Engineer: The target is the flagellar protein FlbD from Lachnospiraceae: MIELTKINGELIVVNSRLIEYIVAIPETKIIMNNGRYHLVMEPPQEIIRKVIAFEQKVAEGWVKMNCCMAGEYIANTPEEEEKGED

The starting antibody Fv is: VH: EVQLVESGGGLVQPGGSLRLSCAASGFSVGDYLIHWVRQAPGKGLEWVAYILPRLDSTSYADSVKGRFTISADTSKNTAYLQMNSLRAEDTAVYYCARPDYDDNKLKYYWGQGTLVTVSS VL: DIQMTQSPSSLSASVGDRVTITCRASQSISDALAWYQQKPGKAPKLLIYSVDTLQSGVPSRFSGSRSGTDFTLTISSLQPEDFATYYCQQWDYNTYTLTFGQGTKVEIK

Modelled complex:
Amino acid sequence: MIELTKINGELIVVNSRLIEYIVAIPETKIIMNNGRYHLVMEPPQEIIRKVIAFEQKVAEGWVKMNCCMAGEYIANTPEEEEKGED
Amino acid sequence: EVQLVESGGGLVQPGGSLRLSCAASGFSVGDYLIHWVRQAPGKGLEWVAYILPRLDSTSYADSVKGRFTISADTSKNTAYLQMNSLRAEDTAVYYCARPDYDDNKLKYYWGQGTLVTVSS
Amino acid sequence: DIQMTQSPSSLSASVGDRVTITCRASQSISDALAWYQQKPGKAPKLLIYSVDTLQSGVPSRFSGSRSGTDFTLTISSLQPEDFATYYCQQWDYNTYTLTFGQGTKVEIK
């Protein structure tokens, strides 16, 4: 989800994965995949930046989760359970 | 319903100060662009300033930069235009206006206006 | 900055005449363009918004259209109550400000 500003100043929170097109004619128009659209104040490059930032945060969560799970598997391996412990 | 009511106009001498109020009802002033627009006697409409309080965003016409300050008090649901160093050419009816964006169409709500007269 | 050049600055017409007022944008703009009517001593009254959408309560003799950067207000058959000053207004997407045409005064011939 990303936060955008409609041309009247109102906040709109958009599911960025449902945006089909972003065009500037000359105001920024976001076209949803259901055919509806919104006119927003942000230029297309700022919307793209917000989408990238959102997707990066999601990806960071997956990387951290996978690292923690891999560490847990290593820590719980039989070698640790076999008196390799000090 | 959406309403905007301007107040604070009056007679003031050149170099003086005056604060206009735009009292809002039917919406939160914090959520929308609020514009001030003025009209000198016998003249056309001139945009003066806007504020978008949620983003702390303001802008001013070149003719008023450095002399006028727009602000908003969301607890009183009111926007303000502080006018300093007033000149005779600032004499006008001052309106506040708020955009509405419904069904992908933009229109504006206007107040009734308040008269500011700058005269010796 | 987007500028709106409105023409003519004034015109004289008779009841029943077709009247056309034009606003030209200095660059390409969206359909966020409105037309207002103003009578002396009164606040502007919205007639048309989004180029061609008639405001509730406005007579159907008023219409709006667009060709490129030229926007037109048309009064198909002028009535006595239509003698007023007309303004176009648009939202300037570069600066987020309002821009007005300088006005067109419609007078009785």

Where do they meet?

Analyst: Every structure and binding effect here is a model's prediction, not an experimental result. Numbering is sequential along each chain; antibody residues carry VH or VL, and unlabelled residues are the target's. VH covers the loop around Ile7 and Asn8, its flanking strands, and the strand holding Tyr37 and Leu39. VL meets Ile7, Pro26, Glu27 and Met41, all in loops.

Engineer: What does VL W91R + Y93W do?

Analyst: It underperforms in silico, so the start remains the running best. In CDR-L3, VL Trp91 rests against Ile7, and VL Tyr93 against Pro26 and Glu27. The mutant cannot be placed reliably. A charge beside hydrophobic Ile7 may be costly, but either mutation could be responsible.

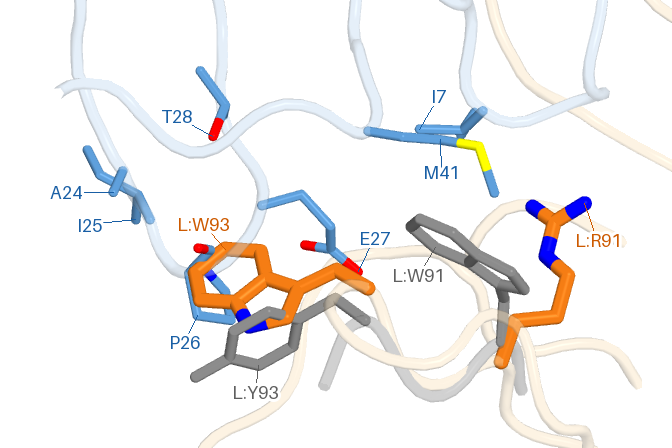
VL W91R + Y93W laid onto the earlier pose near Ile7, Pro26 and Glu27, with old side chains gray, new ones orange and target residues blue. Dashes in these pictures mark polar contacts in a single prediction; the text goes by what most predictions agree on, which may be fewer bonds.

Engineer: And VL Y96I?

Analyst: Computed binding is about the same, so it is not kept. Isoleucine preserves this CDR-L3 position's packing against Met41 but loses tyrosine's hydrogen bond to that residue's backbone, suggesting the bond is dispensable.

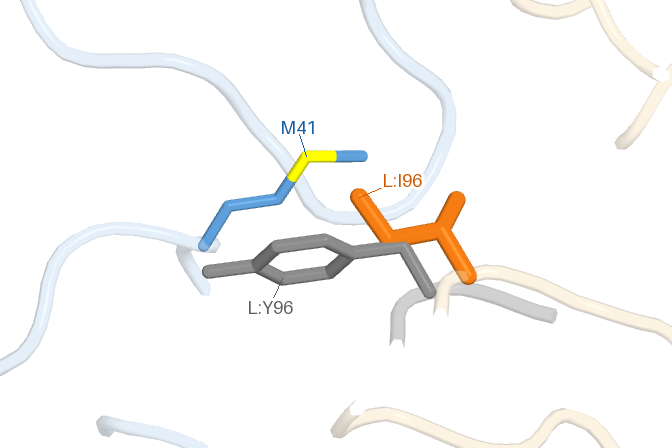
VL Y96I beside Met41.

Engineer: What about VH L52Y + VL S30I?

Analyst: The pair is disfavored by the calculation. Originally VH Leu52 in CDR-H2 lies against Gly9, and VL Ser30 in CDR-L1 hydrogen-bonds to Glu27. Larger side chains might crowd these spots, but there is no dependable mutant pose to confirm that.

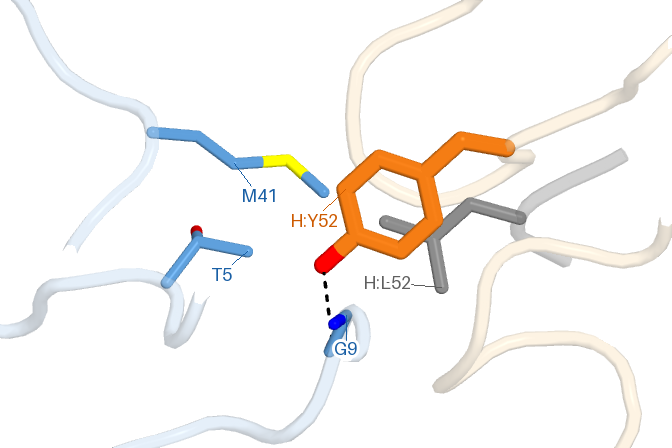
VH L52Y near Thr5, Gly9 and Met41.

Engineer: How does VH N104G + VL Y96Q fare?

Analyst: It is predicted to be tolerated, without a gain. VH Asn104 in CDR-H3 leans on Tyr37 and hydrogen-bonds to its backbone, whereas glycine only grazes it. VL Gln96 stays against Met41 without the backbone bond. Neither bond seems essential.

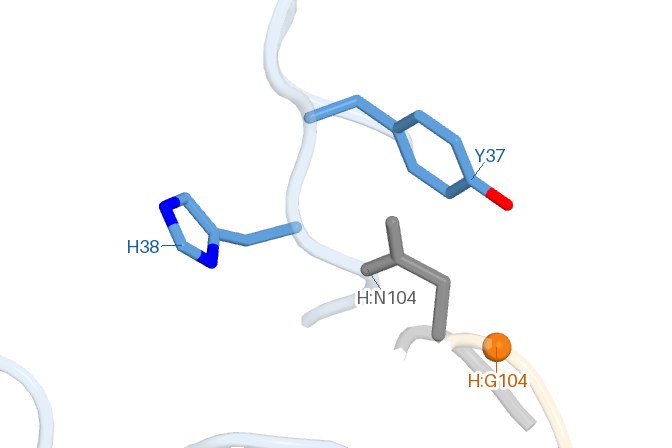
VH N104G near Tyr37 and His38.

Engineer: And VH Y32R + VL S28Y?

Analyst: Computed binding holds roughly level. In CDR-H1, VH Arg32 still lies against Asn8 and Glu10, replacing tyrosine's hydrogen bond to Glu10 with a salt bridge. VL Tyr28 in CDR-L1 rests on Pro26, which serine hardly reached. Perhaps the cost of stripping water from the charges offsets the added contact.

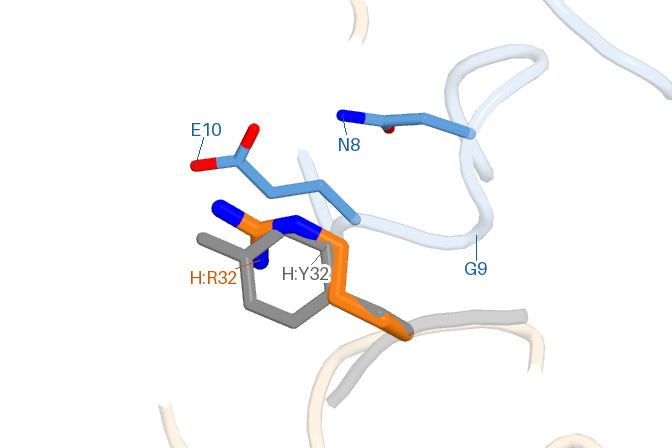
VH Y32R near Asn8, Gly9 and Glu10.

Engineer: What happens with VL Y93I + Y96H?

Analyst: It performs much like the running best in silico. VL Ile93 retains contact with Pro26 and Glu27, and VL His96 with Met41, again minus the backbone bond. At this stage, neither position appears to need tyrosine specifically.

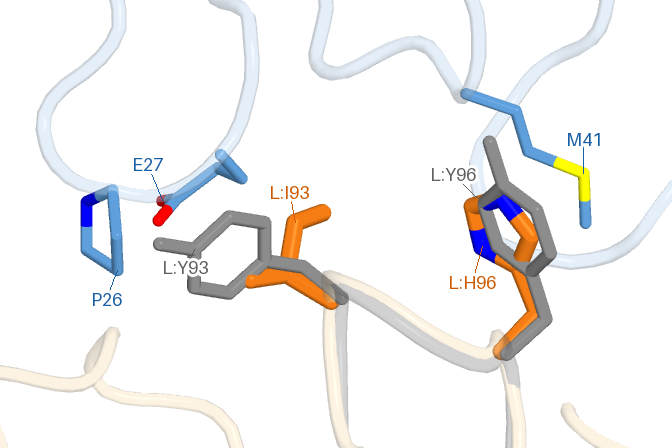
VL Y93I + Y96H beside Pro26, Glu27 and Met41.

Engineer: What about VH R54N + N104M?

Analyst: This mutant is less likely to bind, by the model. VH Arg54 in CDR-H2 hydrogen-bonds to the Gly9 backbone and lies along Leu11, while VH Asn104 holds Tyr37. The new contacts are uncertain because no trustworthy pose emerges. Asparagine may lack arginine's reach, though methionine could also contribute.

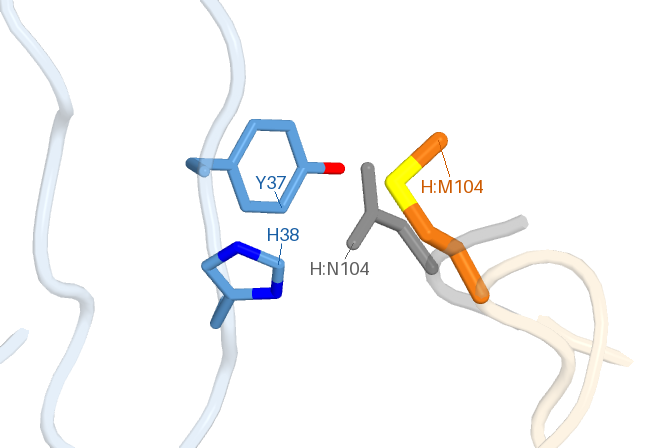
VH N104M laid onto the earlier pose near Tyr37 and His38.

Engineer: And VH Y101K + VL S30A?

Analyst: The calculation shows no clear preference. VH Tyr101 in CDR-H3 spans Lys6, Ile7, Asn8 and Leu39 and bonds to the Leu39 backbone; lysine makes only a backbone hydrogen bond to Asn8. Its neighbors may compensate: VH Asp100 bonds to Asn8, and VH Asp103 takes over Lys6 and the Leu39 backbone. VL Ala30 trades the Glu27 hydrogen bond for packing against Pro26 and Glu27.

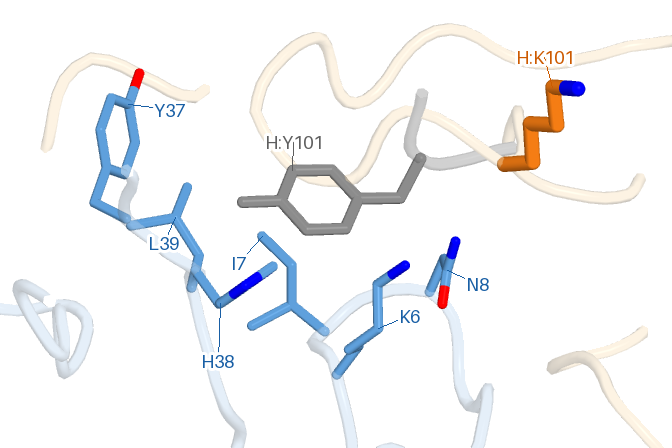
VH Y101K near Lys6, Ile7, Asn8 and Leu39.

Engineer: How about VH P99A + VL W91F?

Analyst: Computed binding is little changed, and the start is still the running best. VH Ala99 in CDR-H3 touches Asn8 as proline did. The smaller ring of VL Phe91 only brushes Ile7, and VL Ser30 loses its Glu27 bond, at no evident net cost.

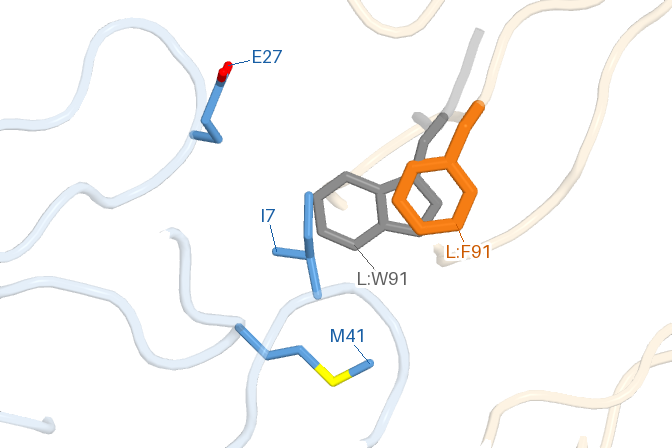
VL W91F near Ile7, Glu27 and Met41.

Engineer: What does VL A32L do?

Analyst: Computed binding goes up, and this mutant becomes the running best. Alanine at this CDR-L1 position has no consistent target contact, whereas leucine reaches Leu39. VH Leu33 also gains contact with Gly9. The longer hydrophobic side chain plausibly fills unused space.

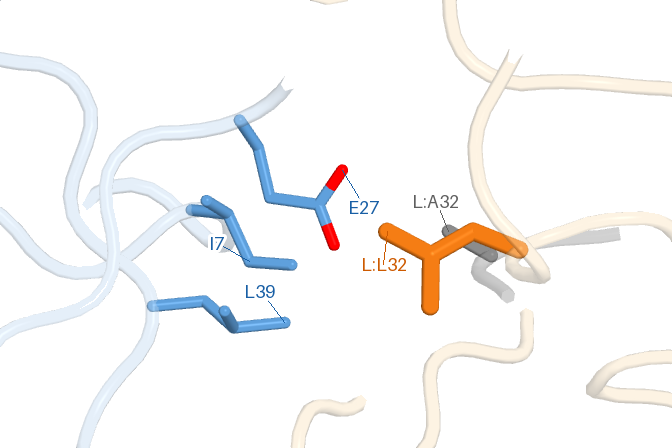
VL A32L near Ile7, Glu27 and Leu39.

Engineer: On that background, what about VH L106P + VL S30T?

Analyst: The pair is predicted to be damaging. Proline gives up the hold of VH Leu106, in CDR-H3, on Ile7. VL Thr30 sits against Pro26 and Glu27 without serine's hydrogen bond. VH Asp100 gains a bond to Asn8 and VH Asp103 engages Tyr37 and His38, but VH Tyr32 loses its Glu10 bond, VH Leu33 leaves Gly9 and VH Pro99 leaves Asn8. This suggests an unhelpful shift of the loops.

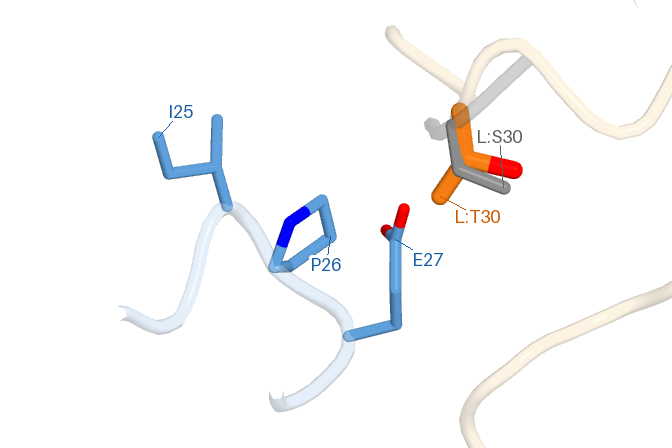
VL S30T near Ile25, Pro26 and Glu27.

Engineer: And VH Y32F + R54S?

Analyst: Computed binding goes down. Lacking a hydroxyl, VH Phe32 keeps its packing but cannot bond to Glu10. In the running best, VH Arg54 bonds to Thr5 as well as the Gly9 backbone and covers Leu11; serine scarcely reaches Gly9 or Leu11. VH Leu33 also leaves Gly9, and VH Asn104 loses its Tyr37 bond. New packing of VH Leu52 against Met41 and VH Leu55 against Thr5 apparently cannot compensate.

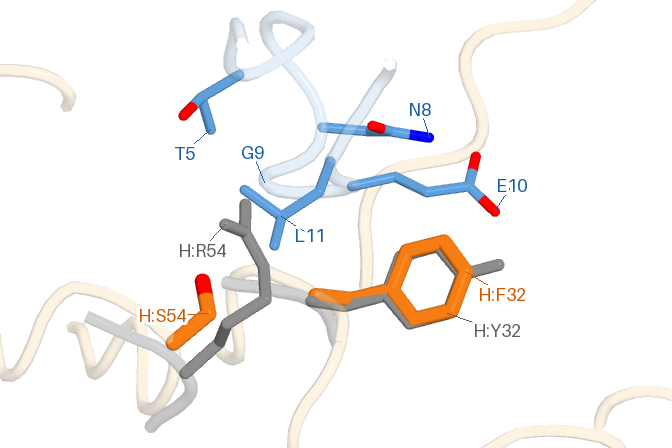
VH Y32F + R54S near Thr5, Gly9, Glu10 and Leu11.

Engineer: What happens with VH R54F + VL S30N?

Analyst: It is far less likely to bind, by the model. Phenylalanine cannot reproduce arginine's bonds to Thr5 and Gly9, and VL Asn30 may not meet Glu27 as serine does. With no reliable placement, those reasons remain conjecture.

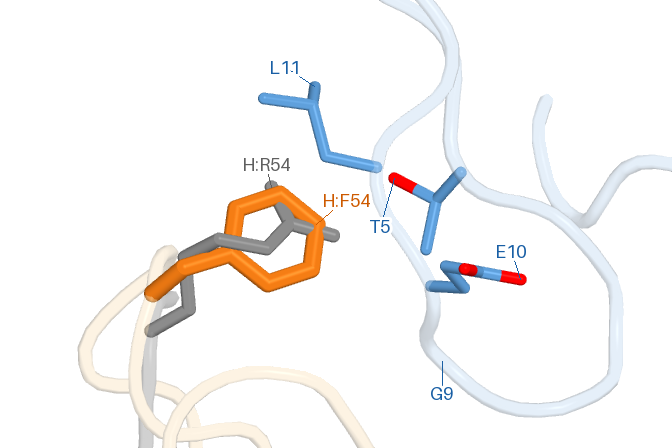
VH R54F near Thr5, Gly9 and Leu11.

Engineer: How does VH L33F + VL Y96R fare?

Analyst: It outperforms in silico by a wide margin and becomes the running best. VH Phe33 in CDR-H1 keeps leucine's backbone bond with Asn8 and its packing against Asn8, Gly9 and Met41, and adds Ile7. VL Arg96 touches Met41 without tyrosine's bond. VL Tyr93 now meets Ile7 and bonds to Thr28's side chain and backbone, while VL Leu32 leaves Leu39. The new ring may fill the hydrophobic patch better, but neither mutation can be credited alone.

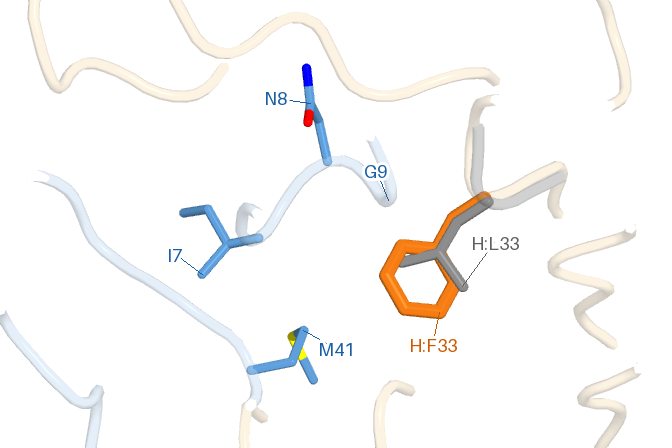
VH L33F near Ile7, Asn8, Gly9 and Met41.

Engineer: What about VH L106P by itself?

Analyst: It is strongly disfavored by the calculation. The leucine that rested on Ile7 is gone, and no convincing pose remains. Proline restricts the backbone and lacks an amide hydrogen, so it may distort CDR-H3.

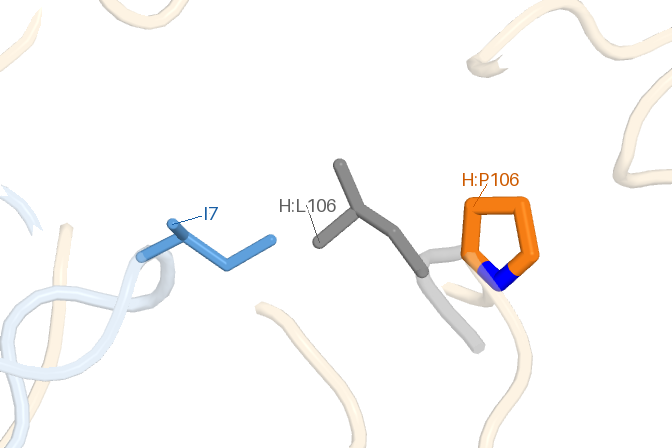
VH L106P laid onto the earlier pose beside Ile7.

Engineer: And VL W91F by itself?

Analyst: It is predicted to be neutral and is not kept. Phenylalanine contacts Ile7 and Met41, as tryptophan now does. VL Leu32 regains Leu39, while VH Leu106 slips off Ile7. That hints that proline's harm at VH position 106 goes beyond one lost contact.

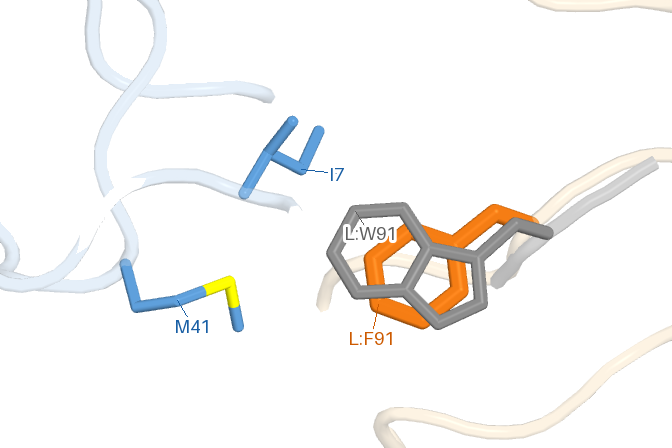
VL W91F beside Ile7 and Met41.

Engineer: Which design is best overall?

Analyst: The one carrying VH L33F + VL A32L + VL Y96R. It is far more likely to bind than the start, by the model, with moderate confidence in its predicted interface. Its sequence is: VH: EVQLVESGGGLVQPGGSLRLSCAASGFSVGDYFIHWVRQAPGKGLEWVAYILPRLDSTSYADSVKGRFTISADTSKNTAYLQMNSLRAEDTAVYYCARPDYDDNKLKYYWGQGTLVTVSS VL: DIQMTQSPSSLSASVGDRVTITCRASQSISDLLAWYQQKPGKAPKLLIYSVDTLQSGVPSRFSGSRSGTDFTLTISSLQPEDFATYYCQQWDYNTRTLTFGQGTKVEIK

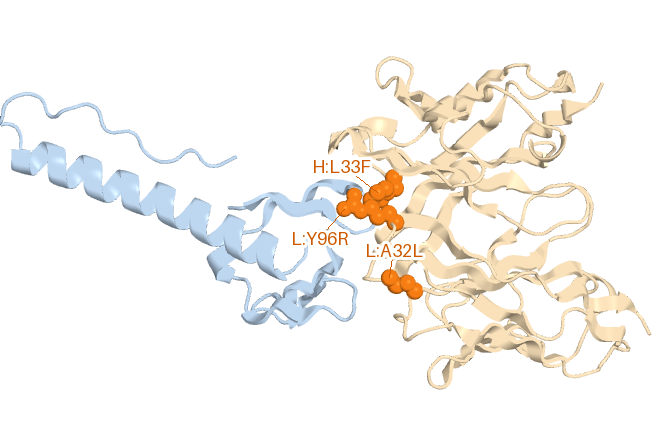
The whole final complex, with the target pale blue, the binder pale orange and side chains that differ from the start as orange spheres.

Engineer: So what does this target want from a binder?

Analyst: The predictions favor hydrophobic cover over Ile7 and Met41, surrounded by hydrogen bonds. That means phenylalanine at VH 33, seen only alongside VL Arg96, an aromatic ring at VL 91 and leucine at VH 106. Leucine is favored over alanine at VL 32, although it ends up against Glu27 instead of Leu39. VL Tyr93 becomes a hub, bonding to Thr28 and the backbones of Val40 and Met41. VH Arg54 supplies a long hydrogen-bond donor for Thr5 and Gly9, and VH 32 accepts tyrosine or arginine opposite Glu10. VL 96 takes varied side chains that stay against Met41.

The clearest thing to avoid is proline at VH 106. Every mutant replacing VH Arg54 is also disfavored, as are those with VL W91R + Y93W or VH L52Y + VL S30I, though these warnings all rest on paired mutations.